# Redesigning an antibody Fv against an HNH nuclease domain-containing protein

The target is an HNH nuclease domain-containing protein from a Parcubacteria group bacterium.

Target sequence: MLYLAKDDFFYPMCNKDSYVLEHRLVVAKSLGRNLHRWEIVHHINHVKDDNRLQNLQLVSDDRHKQITILERRIVHLEKKNAALKAQLQKR

Starting Fv, with heavy (H:) and light (L:) chains each numbered sequentially: VH: QVQLQESGPGLVAPSQSLSITCTVSGFSLTDYNVNWVRQPPGKGLEWLGMIYTNGAIEYNSALKSRLSISKDNSKSQVFLKMNSLHTDDTARYYCARFFRGGMDYWGQGTTVTVSS VL: DIVLTQSPASLSASVGETVTITCRASGNVYDLLAWYQQKQGKSPQLLVYYASELLDGVPSRFSGSGSGTQYSLKINSLQPDDFGSYYCQHGFYYPRTFGGGTKLEIK

All structures and binding effects here are computed predictions, not experimental measurements.

## Trial 1: L:Y30N+L:Y50E

In CDR-L1, L:Y30 hydrogen-bonds to the target's E22 and rests against E22 and V26 (unprefixed residues are always the target's). In CDR-L2, L:Y50 lies against S30 and L53. What does replacing both rings do to binding?

Prediction: It leaves binding about the same, so the starting design stays.

L:N30 keeps only V26, while L:E50 hydrogen-bonds to S30 and still meets L53. The new bond may offset the lost one.

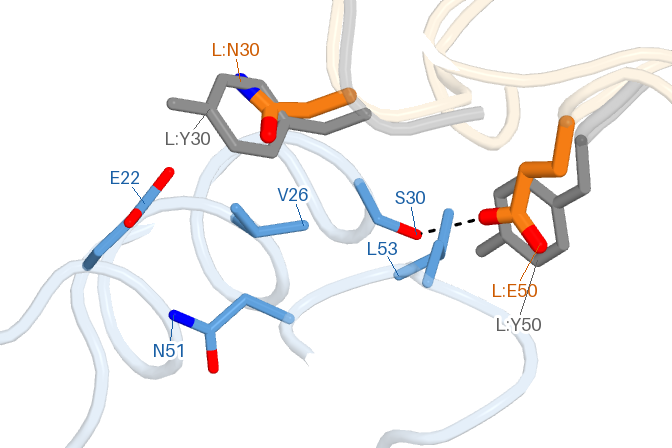
L:Y30N+L:Y50E near E22, V26, S30 and L53, with old side chains gray, new ones orange and target residues blue. These views use one predicted model apiece and draw its polar contacts as dashes; the text goes by what most predictions agree on, which may be fewer bonds.

## Trial 2: H:I57T+H:F98R

H:I57 in CDR-H2 has no steady target contact, while H:F98 in CDR-H3 sits against S30, L31 and G32. Do these changes affect binding?

Prediction: They seem to: binding weakens sharply.

The variant has no reliable placement on the target. The likelier cause is H:F98R, which puts a flexible, charged side chain where a flat ring covered the end of a helix.

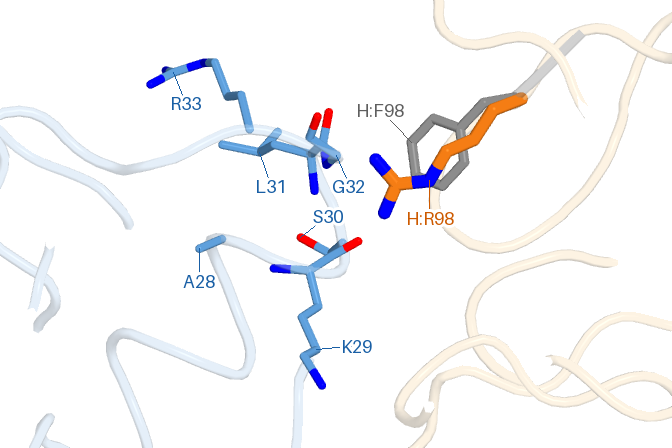
H:F98R beside S30, L31 and G32.

## Trial 3: H:A56G+H:R100K

H:A56 in CDR-H2 touches F9, and H:R100 in CDR-H3 only grazes S30. Is binding up, down or flat after these changes?

Prediction: Flat, and neither change is kept.

H:K100 grazes S30 as the arginine did. H:G56 nearly loses F9, but H:N54 now meets it and H:Y52 reaches F10, so the neighbors seem to compensate for the missing methyl group.

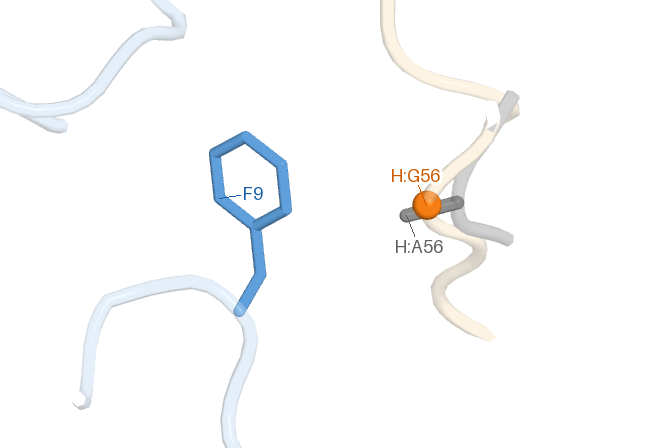
H:A56G beside F9.

## Trial 4: L:D31I+L:S52T

L:D31 in CDR-L1 lies against R52 and hydrogen-bonds to the backbone of L53. L:S52 in CDR-L2 brushes Q54. What's the binding verdict on this pair?

Prediction: Unfavorable: weaker binding.

L:I31 touches L53 and Q54 but gives up R52 and the hydrogen bond, and L:T52 has no steady contact. An acid probably suits the positive R52 better than a hydrocarbon does, though either change could contribute.

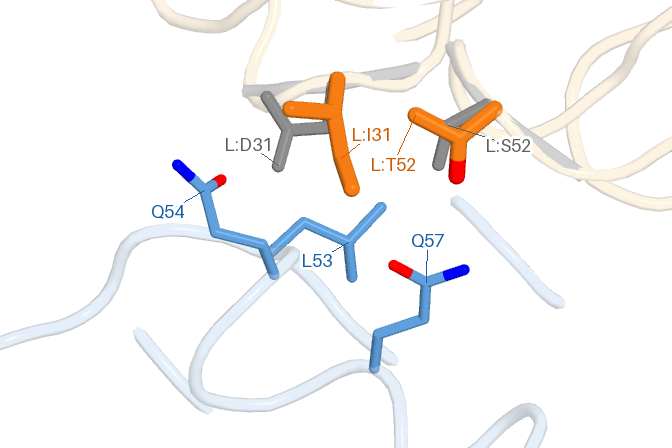
L:D31I+L:S52T near L53, Q54 and Q57.

## Trial 5: H:R100T+L:F92I

H:R100 skims S30. L:F92 in CDR-L3 covers L25, V26 and K29 on a target helix, and its backbone hydrogen-bonds to K29. Is this variant a stronger binder than the best design so far?

Prediction: No, much weaker.

No dependable complex emerges. Isoleucine is hydrophobic too, but it is shorter and branches near the backbone, so it may fail to span the ring's patch. The threonine could share the blame.

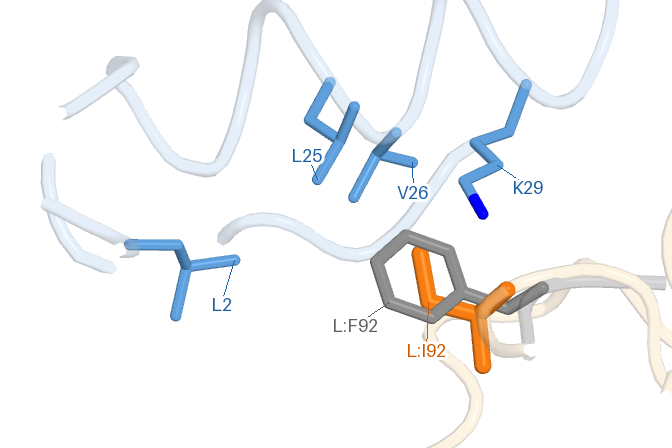
L:F92I with L2, L25, V26 and K29.

## Trial 6: L:S52A+L:F92L

These changes revisit L:S52, at the edge of Q54, and L:F92, over L25, V26 and K29. Is there any binding benefit?

Prediction: None. The pair is a liability.

L:L92 keeps V26, K29 and the backbone hydrogen bond but loses L25, while L:A52 makes no lasting contact. This suggests that the ring's reach matters.

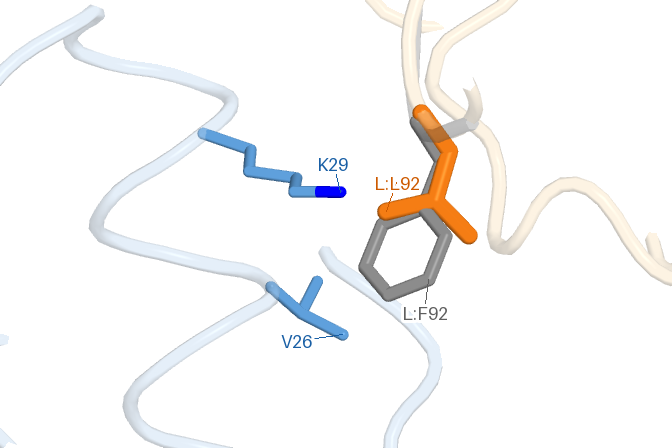
L:F92L beside V26 and K29.

## Trial 7: H:Y52V+H:N54M

In CDR-H2, H:Y52 rests on F9 and G32, while H:N54 only brushes F9. What do two aliphatic side chains here do to binding?

Prediction: They impair it severely.

The Fv's position becomes uncertain. Valine is probably too short to bridge two target loops as tyrosine does, although the methionine's effect cannot be separated out.

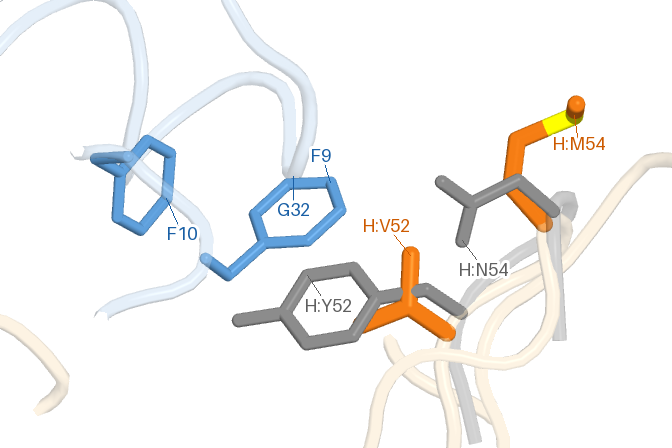
H:Y52V+H:N54M near F9, F10 and G32.

## Trial 8: L:L33F+L:R96L

Neither L:L33 in CDR-L1 nor L:R96 in CDR-L3 steadily touches the target. Does changing them affect binding?

Prediction: It seems to: binding improves, making this the best design so far.

The new residues make no steady target contact either. Elsewhere, L:F92 gains the target's L2, and L:D31 loses its hydrogen bond to L53. That exchange does not clearly explain the gain. Altered packing beneath the loops, or one less positive charge near a basic target, might help.

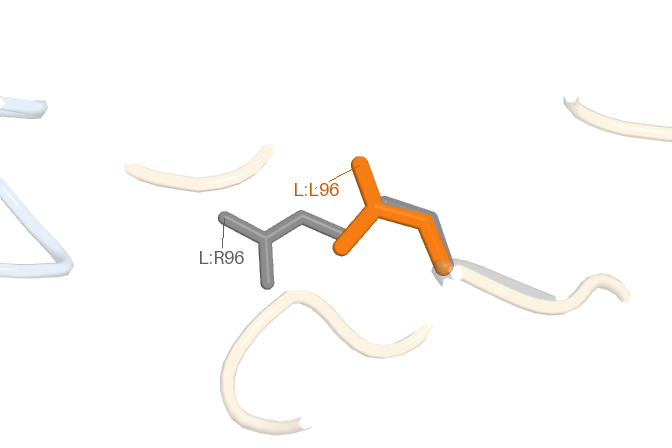
L:R96L, with no target residue close enough to draw.

## Trial 9: H:Y52N+L:F92L

H:Y52 contacts F9 and G32. L:F92 now spans L2, L25, V26 and K29, with its backbone bonded to K29. Does binding go up, down or stay flat?

Prediction: Down, by a long way.

No convincing binding arrangement remains. Each chain loses a ring that reaches several target residues, and the smaller replacements probably cannot cover those surfaces.

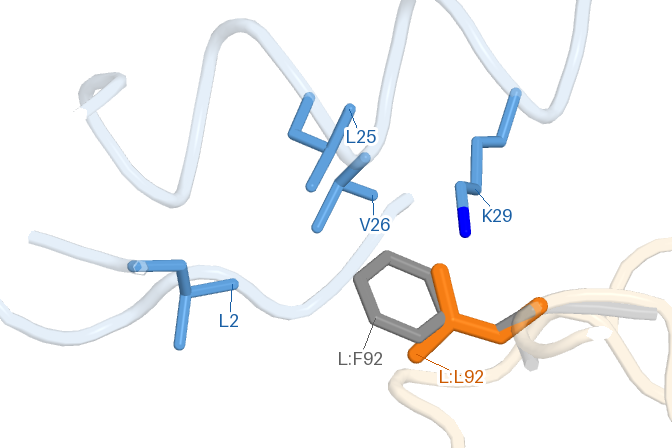
L:F92L against L2, L25, V26 and K29.

## Trial 10: L:F92L+L:Y93E

L:F92 has the same contacts as before, and its CDR-L3 neighbor L:Y93 just reaches K29. What's the verdict on leucine and glutamate here?

Prediction: Unfavorable: far weaker binding.

The complex is too uncertain to read contacts from. Glutamate could in principle pair with K29, but nothing suggests a rescue. Every variant with L:F92L fares worse, whatever its partner, which points toward keeping the phenylalanine.

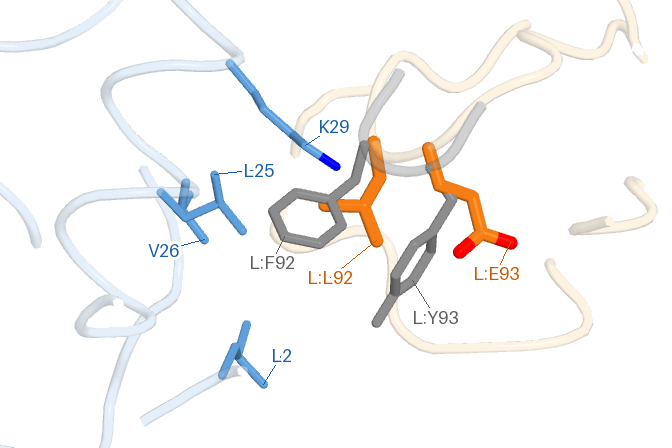
L:F92L+L:Y93E near L2, L25, V26 and K29.

## Trial 11: H:Y52W+L:L32F

H:Y52 sits on F9 and G32, and L:L32 in CDR-L1 fits against K29 and S30. With both enlarged, is this a stronger binder than the best design so far?

Prediction: No, far weaker.

The Fv finds no trustworthy fit, and either larger side chain could crowd the interface. Variants with smaller and larger residues at H:52 have now all fared poorly, suggesting that tyrosine's particular shape matters.

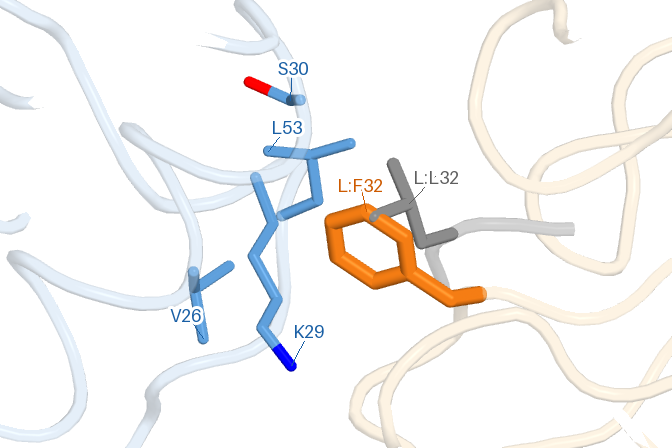
L:L32F among V26, K29, S30 and L53.

## Trial 12: H:A56G+H:E58S

H:A56 touches F9, and nearby H:E58 in CDR-H2 only grazes it. Does trimming both bring any binding benefit?

Prediction: Yes, a benefit, and both changes join the best design so far.

Both new residues merely brush F9. As in trial 3, H:Y52 gains F10 and H:N54 gains F9, but this time the framework residue H:K64 also forms a salt bridge with D7. Removing the glutamate may free that lysine or make the area more welcoming to an acid, though H:E58S is not tested alone.

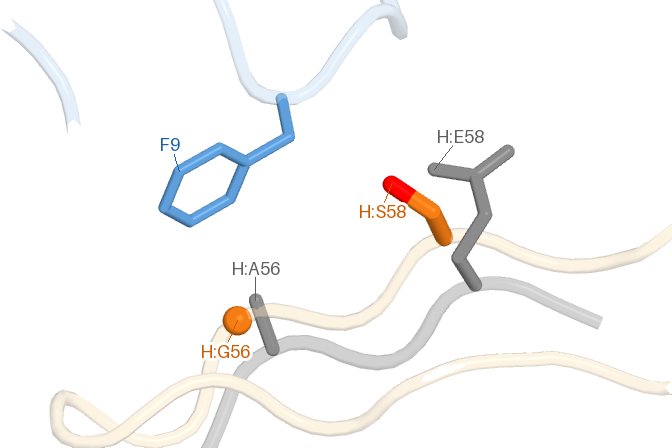
H:A56G+H:E58S beside F9.

## Trial 13: L:D31E+L:Y50F

L:D31 lies against R52, and L:Y50 against S30 and L53. What do a longer acid and a ring without its hydroxyl do to binding?

Prediction: They leave it essentially unchanged and are not carried forward.

L:E31 keeps R52 and restores the hydrogen bond to the L53 backbone, while L:F50 keeps both contacts. However, L:Y30 loses a contact with N51 and a backbone-to-backbone hydrogen bond with L53. The gains and losses may cancel.

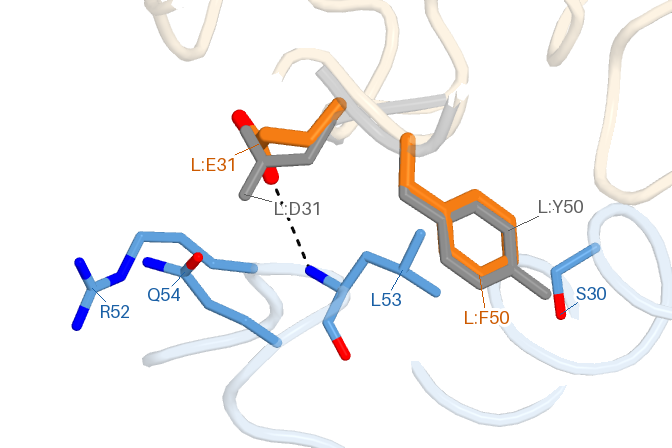
L:D31E+L:Y50F near S30, R52, L53 and Q54.

## Trial 14: H:G56D+L:D31Y

H:G56 makes only glancing contact with F9, and L:D31 rests against R52. Do these bulkier replacements affect binding?

Prediction: They appear to: binding weakens.

H:D56 meets F9, and L:Y31 meets N51 and R52. Other contacts appear too, including a backbone hydrogen bond between H:R100 and S30. But the H:Y52–F10 and H:N54–F9 contacts vanish, along with the H:K64–D7 salt bridge. A side chain at H:56 may displace that arrangement, and losing the acid beside R52 could add to the cost.

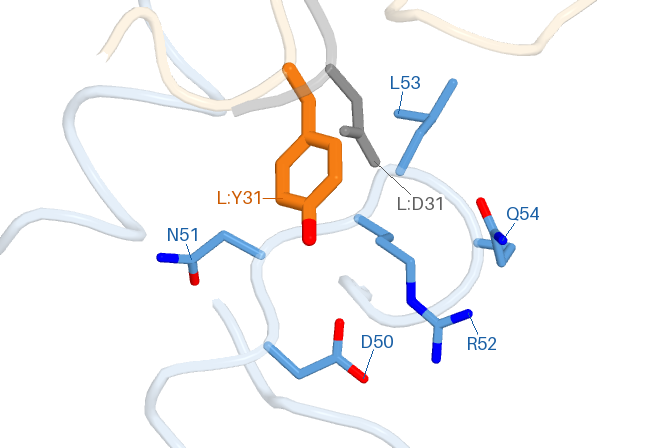
L:D31Y near N51, R52 and L53.

## Trial 15: H:I57T+H:F99Y

H:I57 now skims F9, while H:F99 in CDR-H3 has no steady target contact. With a hydroxyl at each position, is binding up, down or flat?

Prediction: Flat, so the best design so far stands.

H:T57 still skims F9, and H:Y99 stays out of steady contact. The apparent tolerance of H:I57T adds to the suspicion that H:F98R drove the result in trial 2.

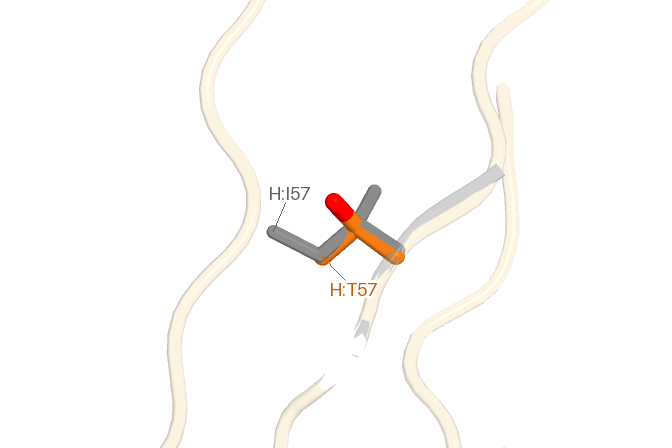
H:I57T, with no target residue near enough to show.

## Trial 16: H:D31S+H:G101S

H:D31 in CDR-H1 has no steady contact with the target, and H:G101 in CDR-H3 lightly touches K29 and S30. What's the binding verdict on two serines?

Prediction: Favorable: stronger binding, and both are kept.

Neither serine adds a contact of its own. Instead, L:Y50 gains a hydrogen bond to the backbone of S30, while H:F98 loses its contact with that residue. Replacing glycine may stiffen CDR-H3 and adjust the fit, but the credit belongs to the pair.

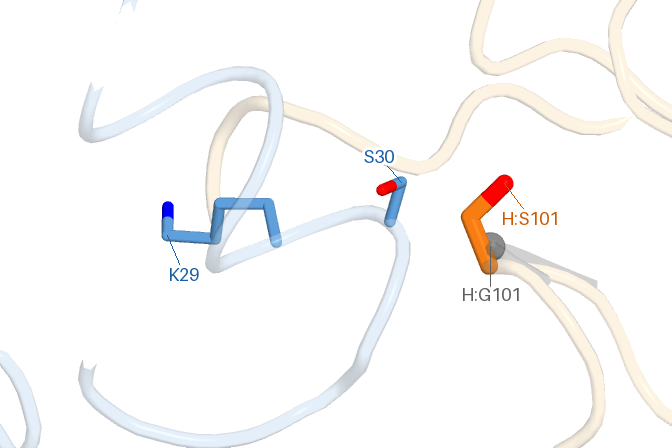
H:G101S beside K29 and S30.

## Trial 17: H:N54L+H:F98W

H:N54 rests against F9, and H:F98 against L31 and G32. Is this variant a stronger binder than the best design so far?

Prediction: No, much weaker, and it is set aside.

H:L54 loses F9, and H:W98 trades its packing for a hydrogen bond to the S30 backbone. L:L32 gains V26 but loses K29 and L53, and L:Y50's hydrogen bond moves off the S30 backbone to its side chain. The bulky indole may push the interface out of register, though the leucine could also contribute.

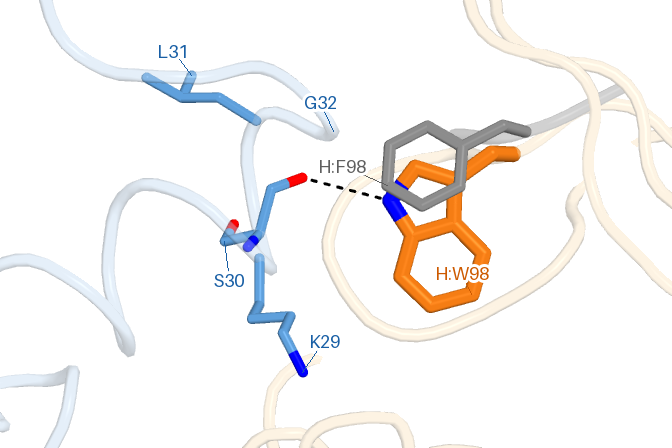
H:F98W with K29, S30, L31 and G32.

## The final design

The best design overall comes from trial 16 and carries H:D31S+H:A56G+H:E58S+H:G101S+L:L33F+L:R96L. It is predicted to bind far better than the start, with a confidently modelled interface.

Final Fv: VH: QVQLQESGPGLVAPSQSLSITCTVSGFSLTSYNVNWVRQPPGKGLEWLGMIYTNGGISYNSALKSRLSISKDNSKSQVFLKMNSLHTDDTARYYCARFFRSGMDYWGQGTTVTVSS VL: DIVLTQSPASLSASVGETVTITCRASGNVYDLFAWYQQKQGKSPQLLVYYASELLDGVPSRFSGSGSGTQYSLKINSLQPDDFGSYYCQHGFYYPLTFGGGTKLEIK

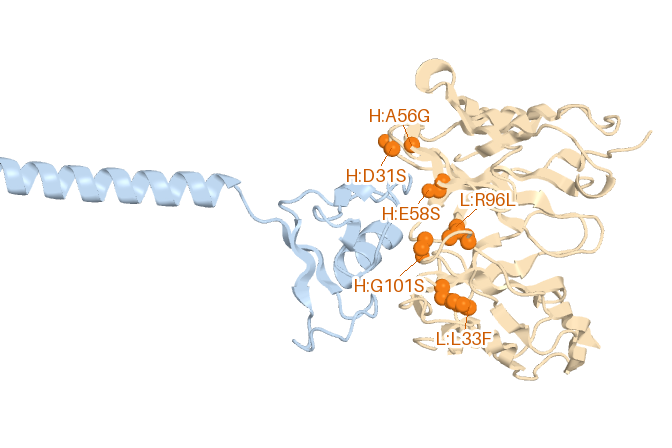
The final complex, with the target pale blue, the binder pale orange and side chains that differ from the start as orange spheres.

## What this target wants

The predictions favor keeping three aromatic residues: L:F92 across L2, L25, V26 and K29; H:Y52 across F9, F10 and G32; and H:F98 on L31 and G32. Every variant replacing one of them fares worse, though always with a second change present.

Around them, the models favor a leucine at L:32 against K29, S30 and L53, and an acid at L:31 beside R52. Small residues at H:56 and H:58 accompany H:N54 meeting F9 and H:K64 pairing with D7. H:N33 hydrogen-bonds to the G32 backbone and L:Y94 touches F10 and K29, but neither is varied. L:Y30, bonded to E22, and L:Y50, bonded to S30, appear more tolerant of change.

The predictions argue against shrinking, enlarging or charging the three key rings, putting a hydrophobic or aromatic residue at L:31, and crowding H:54 or H:56. The predicted gains all come from paired changes at the edge of the interface or behind it, with those rings left in place.